The target is a baseplate assembly protein from Pseudomonadota.

Target sequence: MIDLSQLPAPNVVEALDYEAILAERKARLLELWPAEEREALAARLALESDPITKLLQENAYREIVLRQRINDAARAVMLAYAREQDLDHLGANYGVPRLVGEPDNRYRHRVQQGFHRLAAAGPANAYRQHALGVSLGVVDVEVFSESPGQVTVAVLGREVRPASELSEEGAALGMALFGPAQEAGKAHAIATNDSALLRQVLLAVNADDVRPLTDHVIVRAPVVHSLSIDAVIEVLPGPDAELVRERRISALREHLASARRIGHDITRAGIIAALVEPGVHNVRLAEPQTDVVCQPGEIAAVLSITVRAEVVHA

Starting minibinder sequence: SPSEAQIELLRDYLDRGKLTADDIFFFLQQAYNFGYPDLIEILVDYVRENGYDKDPDFAALIRLV

Backbone model:
Amino acid sequence: MIDLSQLPAPNVVEALDYEAILAERKARLLELWPAEEREALAARLALESDPITKLLQENAYREIVLRQRINDAARAVMLAYAREQDLDHLGANYGVPRLVGEPDNRYRHRVQQGFHRLAAAGPANAYRQHALGVSLGVVDVEVFSESPGQVTVAVLGREVRPASELSEEGAALGMALFGPAQEAGKAHAIATNDSALLRQVLLAVNADDVRPLTDHVIVRAPVVHSLSIDAVIEVLPGPDAELVRERRISALREHLASARRIGHDITRAGIIAALVEPGVHNVRLAEPQTDVVCQPGEIAAVLSITVRAEVVHA
Amino acid sequence: SPSEAQIELLRDYLDRGKLTADDIFFFLQQAYNFGYPDLIEILVDYVRENGYDKDPDFAALIRLV
């Protein structure tokens, strides 16, 4: 899918220059004036106080205002630039309504995916678009096939919610039927995902106008690979080691947040790179001992971060 | 597949009558996702016997199973 932010500026949007416009209007008035009187008029047009000059100045200002409005109208009908209600009208043309409270950038992405659906793009994009459209609580969606005729829609929720909205009796039975004695990923999904969110997504993607009749579509939370991070940063003398430690933990958290997507690995090299800055001699990473590799429908979850700083003399 | 003990546990909890409609919907959804036809059959019978199948969401889920 094309990244709309990387497109060059559209040609229809023009740069506007008041002084250039005013100069053109003065030149045109001179062309219309009797030839024998043009030098006298040009002298008048050099005077800011002359009534003809003031009239041309207002006309040039008015031209700027009108041409800026034309630029604004052109932007309003482009998916890359449309905002708020203009964007809503574009989305409506693709059958993609905005969710209550949905930010423009998230909505723009969904509208673009809706175009792929209309252009007969693969059913995976259609399932993804519909799943994202259920709720702002849907953070990420991955669509894949685990067996012929089966489509799995893996759904990552926004936040860890209470284990379930189940009754006390329901939660006890759910653990007995589907808990840790089942596949670990399925049991973890019960404990860590909003059952109402999965219900909403399941019904939305299985609607008659979404699902091909031959597909068996299931919806589940991703399988979670848990890890803890335990590292020592070796800091050269000079910088405050504790300030370096705090700064690098923040950088690590940003790295992990940007990598929090279904199917994305967390590598030892990525962790070490996030913990390095000028003044850091080395990073000793005790946990994880191996890269955390995620297959389709799997996600890495960091349980804890422990980073210590030691001053070393190299 | 669920064990006989797990199937009997489901029947026991259903007989107690303390499970909510939300509990039942979640269990039917999970039984469908895990591919447990024995649980699906029991839960669908319970849904129909208790009139939950009049709820559009339950009706839609039953159509999938």

All structures and effects on binding here are computed rather than measured, and reflect how a structure prediction model judges the interface.

Annotation for binder substitution K18R: predicted to be affinity-neutral. In a loop of the binder, K18 rests against target E169. Arginine keeps that contact and adds a salt bridge, but binder R16 loses its own bridge to the same glutamate. One charge pair seems simply to replace another, and the starting design remains the parent.

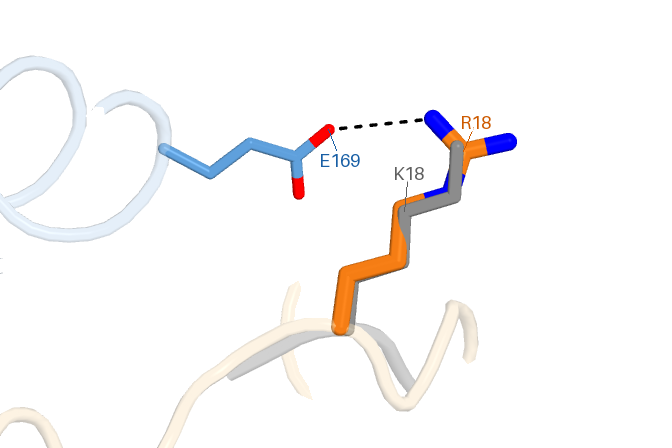
K18R beside target E169, with the old side chain in gray, the new one in orange and the target in blue. The close-ups each come from a single predicted structure, whose polar contacts are dashed; the discussion ignores those that don't recur across predictions.

D23E/F25Y/L64F is worth a look, because it is predicted to impair binding. In the parent's helix 2, D23 hydrogen-bonds to target S167, including its backbone, and F25 lies against target R199. L64, in helix 4, meets target L202 and N206. All three side chains grow, which might crowd the interface, but the variant cannot be placed reliably on the target and no single substitution can be blamed. The parent stays.

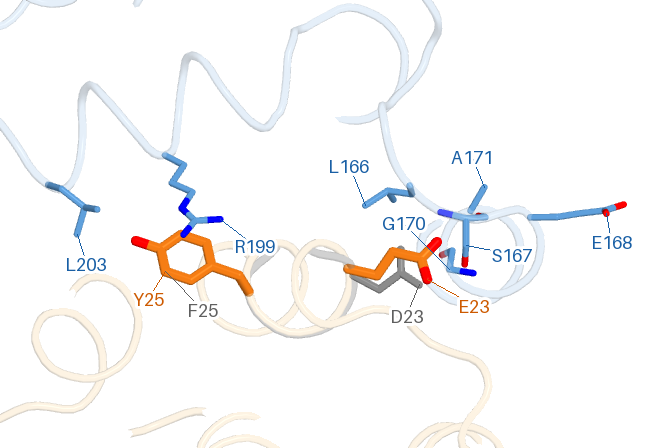
D23E and F25Y, with the variant laid onto the parent's pose, near target S167, G170, R199 and L203.

F26Y may render the binder less potent than the parent at binding the target, according to the prediction. F26, in helix 2, sits against the hydrophobic target residues L166 and I190. An added hydroxyl could be costly to bury there, although the variant yields no dependable pose in which to check this. F26 is kept.

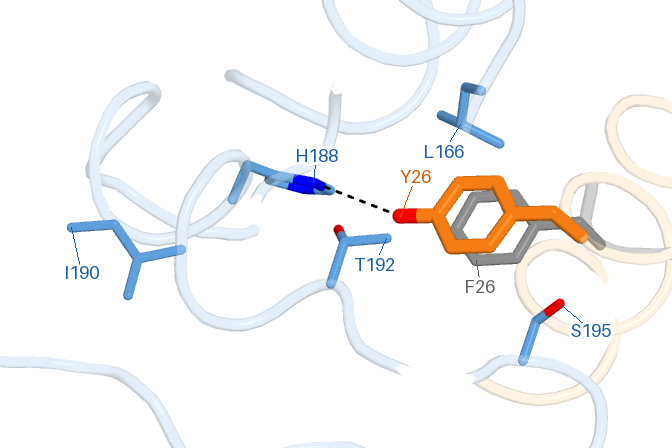
F26Y among target L166, H188, I190 and S195.

As a result of K18R/F27L/Q29M, predicted affinity increases. R18 again takes over the salt bridge to target E169 from binder R16. In helix 2, L27 keeps the phenylalanine's contact with target L173 but gives up G170 and G174, while M29 reaches target L198 as well as the L202 that glutamine touched. Binder F34 also picks up target H188. Methionine plausibly suits the two leucines better than a polar amide does, and K18R alone was neutral, but the effects at 27 and 29 cannot be separated. This variant becomes the parent.

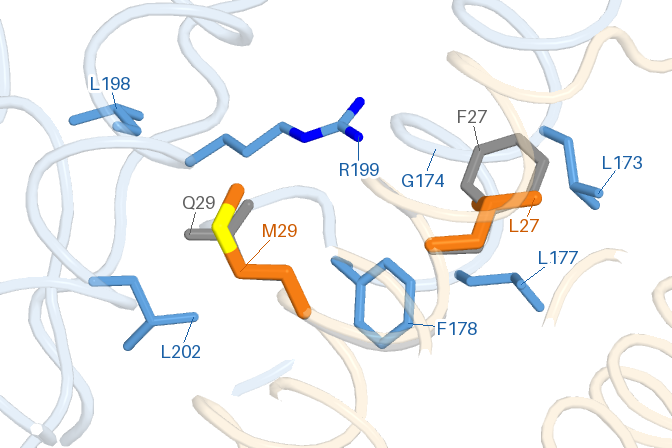
F27L and Q29M with target L173, G174, L198 and L202.

In comparison to the parent, the binder carrying Q30L shows a gain in computed affinity. Position 30, in helix 2, lies against target F178 before and after, and no other contact changes. The likely benefit is a better chemical match, since leucine covers the aromatic ring without burying an amide that would otherwise bond to water. Q30L is carried forward.

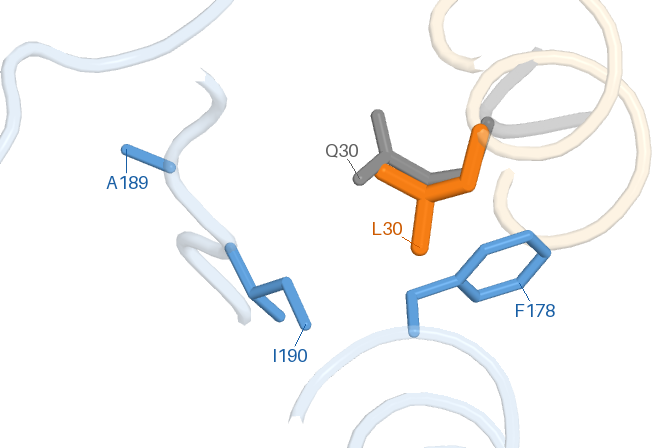
Q30L beside target F178, A189 and I190.

Annotation for F26K: affinity-reducing in the model. In the current parent, F26 touches target L166, A191 and S195. Lysine keeps L166 and S195 but loses A191. Binder F25 and L27 also come away from target L203 and L173, respectively, though binder D23 and M29 gain contacts. Together with F26Y, this suggests that the site prefers a wholly nonpolar side chain to one with a polar or charged tip. The parent is unchanged.

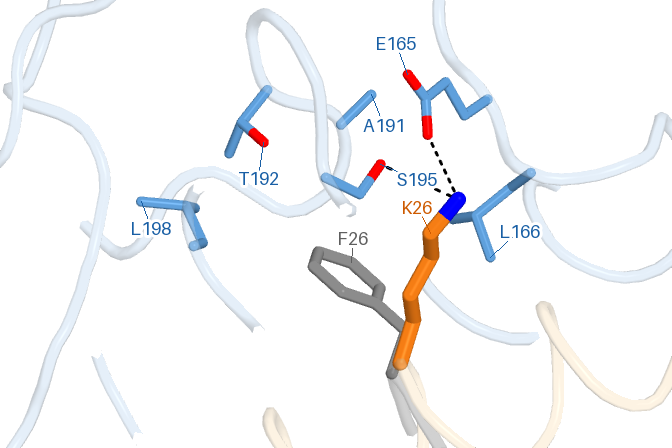
F26K near target E165, L166, A191 and S195.

F25Y deserves a look, because it is predicted to impair binding severely. The parent's F25 spans target R199 and L203, whereas tyrosine touches only R199, and the salt bridge from binder D22 to R199 disappears. The hydroxyl may disturb the arrangement around this arginine, which would help explain so large a cost for so small a change. F25 stays.

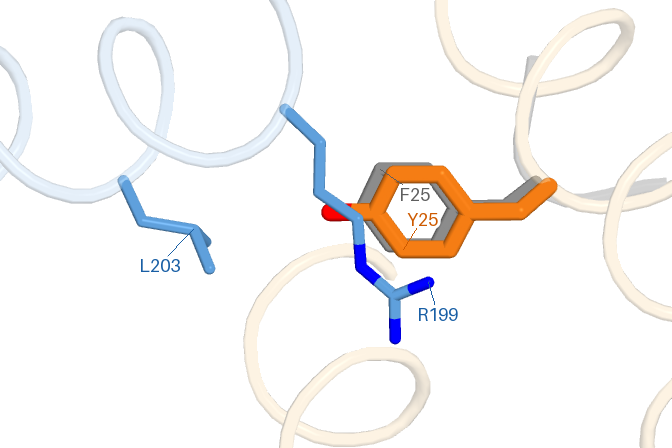
F25Y with target R199 and L203.

Y32F is expected to leave the binder less potent at binding the target than the parent. Y32, in helix 2, lies against target H216 and I218 and hydrogen-bonds to both H216 and the backbone of V217, in a target strand. Phenylalanine retains only the packing against H216, and binder D22 ends up near the like-charged target E165. Here the hydroxyl appears useful, probably as an anchor to the strand. The substitution is dropped.

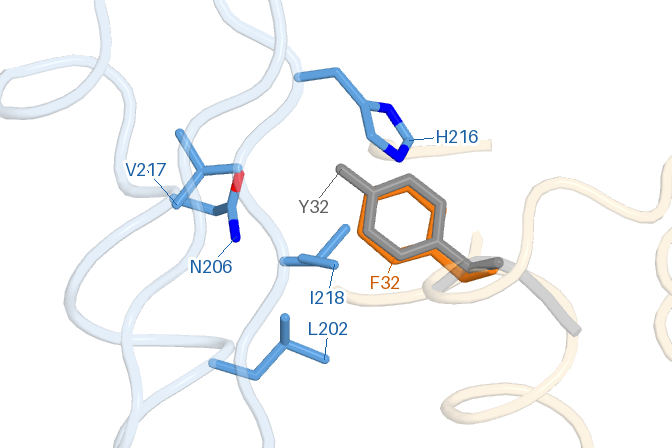
Y32F beside target H216, V217 and I218.

With Y13D, modelled affinity holds. Y13, in helix 1, contacts target E169 and L173. Aspartate keeps only L173, and binder R18 no longer packs against E169. Trading a large ring for a small acid makes little difference, so this position probably contributes little to the interface. The parent keeps Y13.

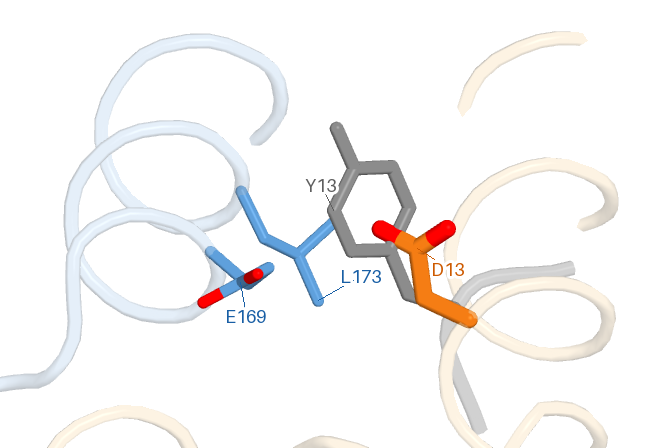
Y13D near target E169 and L173.

Compared with the parent, the binder carrying L30M/A31L/L64Y shows a large loss of predicted affinity. Positions 30 and 31, in helix 2, both stay on target F178, and M30 also reaches target I190. Y64 keeps target N206 but trades L202 for I218. Despite some new contacts elsewhere, binder Y32 loses its hydrogen bond to the target V217 backbone, and binder L10 and F25 separate from target L177 and L203. The added bulk may push neighbors out of place, but the responsible substitution is not isolated. None is kept.

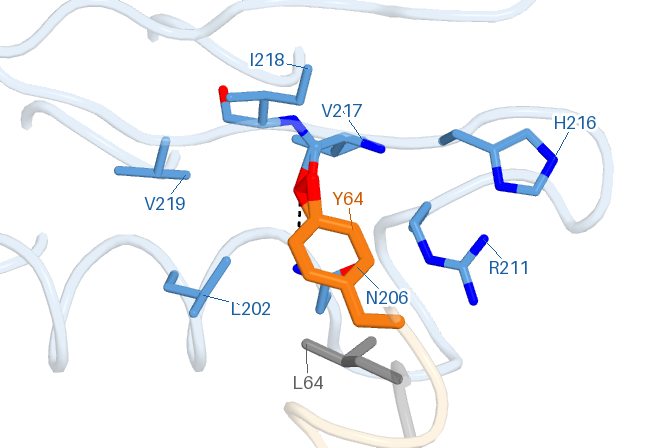
L64Y among target L202, N206, V217 and I218.

Annotation for F25E: predicted to be strongly affinity-reducing. Glutamate forms a salt bridge with target R199 and gives up the ring's contact with target L203. Meanwhile, binder D22 and D55 both lose their bridges to R199, so the new acid seems to compete for an arginine that already has partners. As with F25Y, a more polar residue at 25 goes with a disrupted charge network. The parent stands.

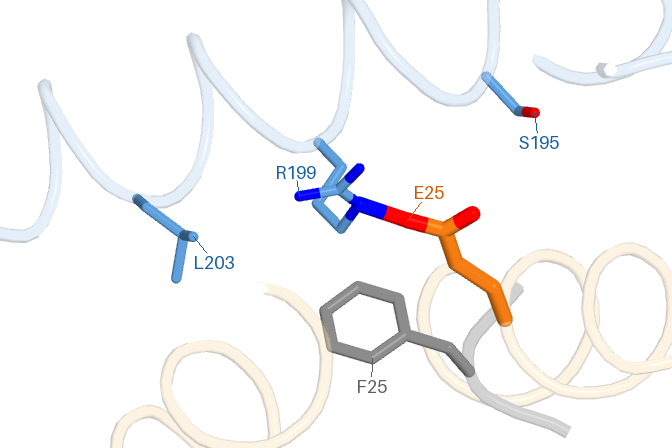
F25E with target S195, R199 and L203.

D23N/M29I/L39W merits a look, because it sharply impairs modelled binding. In the parent, D23 hydrogen-bonds to target S167, M29 covers target L198 and L202, and L39, in helix 3, touches target F178. The variant removes a charge, puts a β-branched residue into a helix and adds a bulky ring. Any of these could hurt, but without a trustworthy pose the contacts cannot explain the result. The variant is set aside.

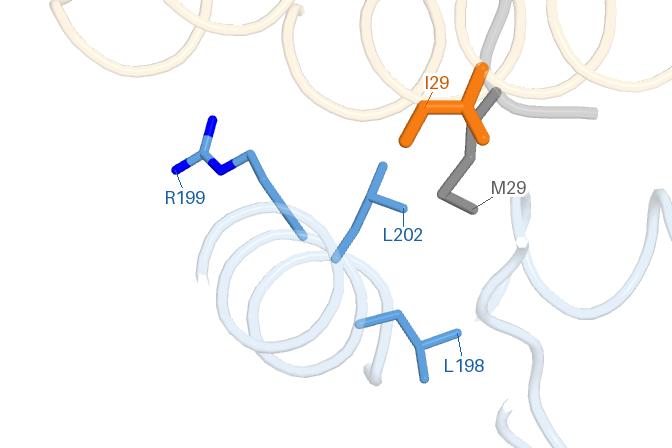
M29I near target L198, R199 and L202.

A31S/A60I/L64Q may make the binder less potent than the parent, going by its computed binding. S31 all but loses the contact that alanine made with target F178. In helix 4, I60 meets target L203 and N206 where alanine only grazed L203, and Q64 replaces leucine's packing against target L202 and N206 with a hydrogen bond to N206. Binder Y32 loses its bond to the target V217 backbone, and binder D55 its bridge to target R199. The losses apparently outweigh the gains, though each substitution's share is unknown. The parent is retained.

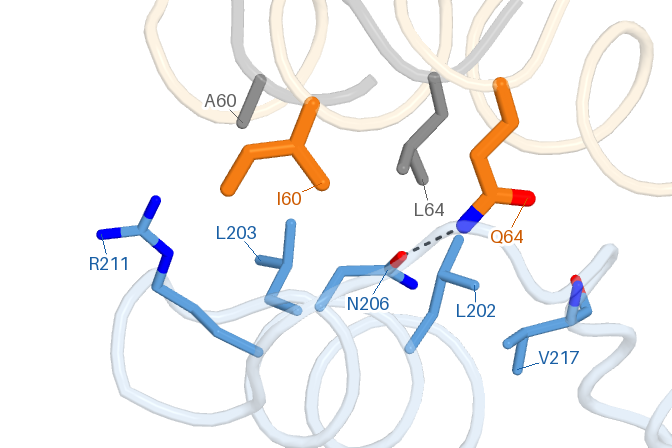
L64Q and A60I beside target L202, L203 and N206.

As a result of Y32L, predicted affinity decreases steeply. Leucine only brushes target H216, loses target I218 and can make neither of tyrosine's hydrogen bonds. Binder F25 and F34 also lose touch with target L203 and H188. The drop is larger than for Y32F, which suggests that reaching H216 matters in addition to hydrogen bonding. Leucine is not adopted.

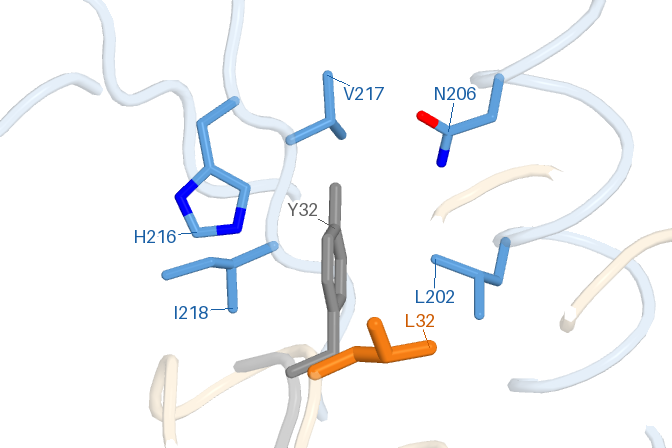
Y32L with target H216, V217 and I218.

In comparison to the parent, the binder carrying Y32R shows a gain in predicted affinity. Arginine lies against target H216 and hydrogen-bonds to the V217 backbone, offering the combination of reach and a donor that phenylalanine and leucine lack. It gives up the hydrogen bond to H216 and the contact with I218, and binder F25 leaves target L203, so none of those appears essential. The contacts do not explain why arginine surpasses tyrosine. Y32R is carried forward.

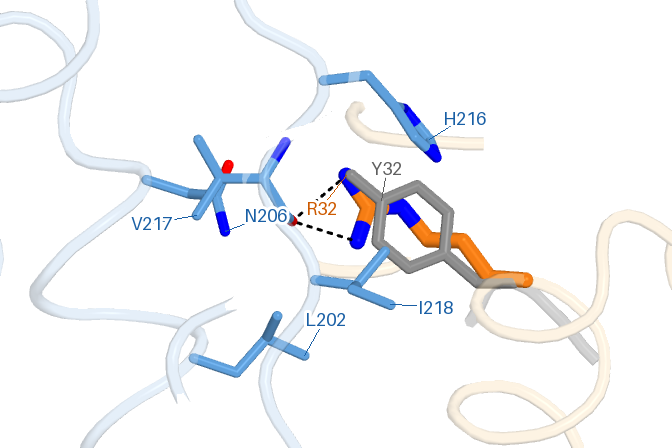
Y32R with target H216, V217 and I218.

The best design overall carries K18R/F27L/Q29M/Q30L/Y32R. It is predicted to bind far better than the starting design, and its interface is modelled with confidence.

Final sequence: SPSEAQIELLRDYLDRGRLTADDIFFLLMLARNFGYPDLIEILVDYVRENGYDKDPDFAALIRLV

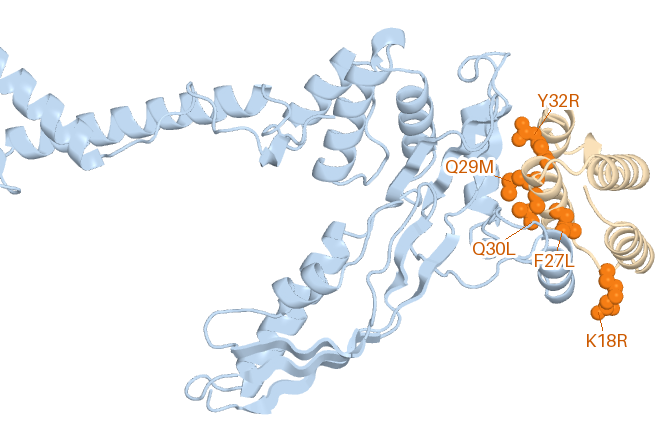
The final complex, with the target in pale blue, the binder in pale orange and the side chains that differ from the start as orange spheres.

Against this target, the predictions favor a binder whose helix 2 lays nonpolar side chains across the hydrophobic surface. Leucine is preferred to glutamine at 30, against target F178, which binder A31, F34, Y36 and L39 also surround. Phenylalanine is the best residue tried at 25, against target R199, and at 26, against target L166. L27 on target L173 and M29 on target L198 and L202 are supported only as a set with R18.

The favored polar contacts are specific. Position 32 appears to need a long side chain that can lie on target H216 and donate a hydrogen bond to the V217 backbone, with arginine ahead of tyrosine. The best design also keeps binder D22, D55 and D57 paired with target R199, and binder D23 bonded to target S167, although none of these was varied alone. Binder positions 13 and 18, near target E169, tolerate the substitutions tried.

The predictions argue against polar or charged replacements at binder positions 25 and 26, even one that makes a new salt bridge, and against side chains at 32 that cannot hydrogen-bond. Changes at 23, 31, 39, 60 and 64 appear only in combinations predicted to weaken binding, so they call for caution without being individually ruled out.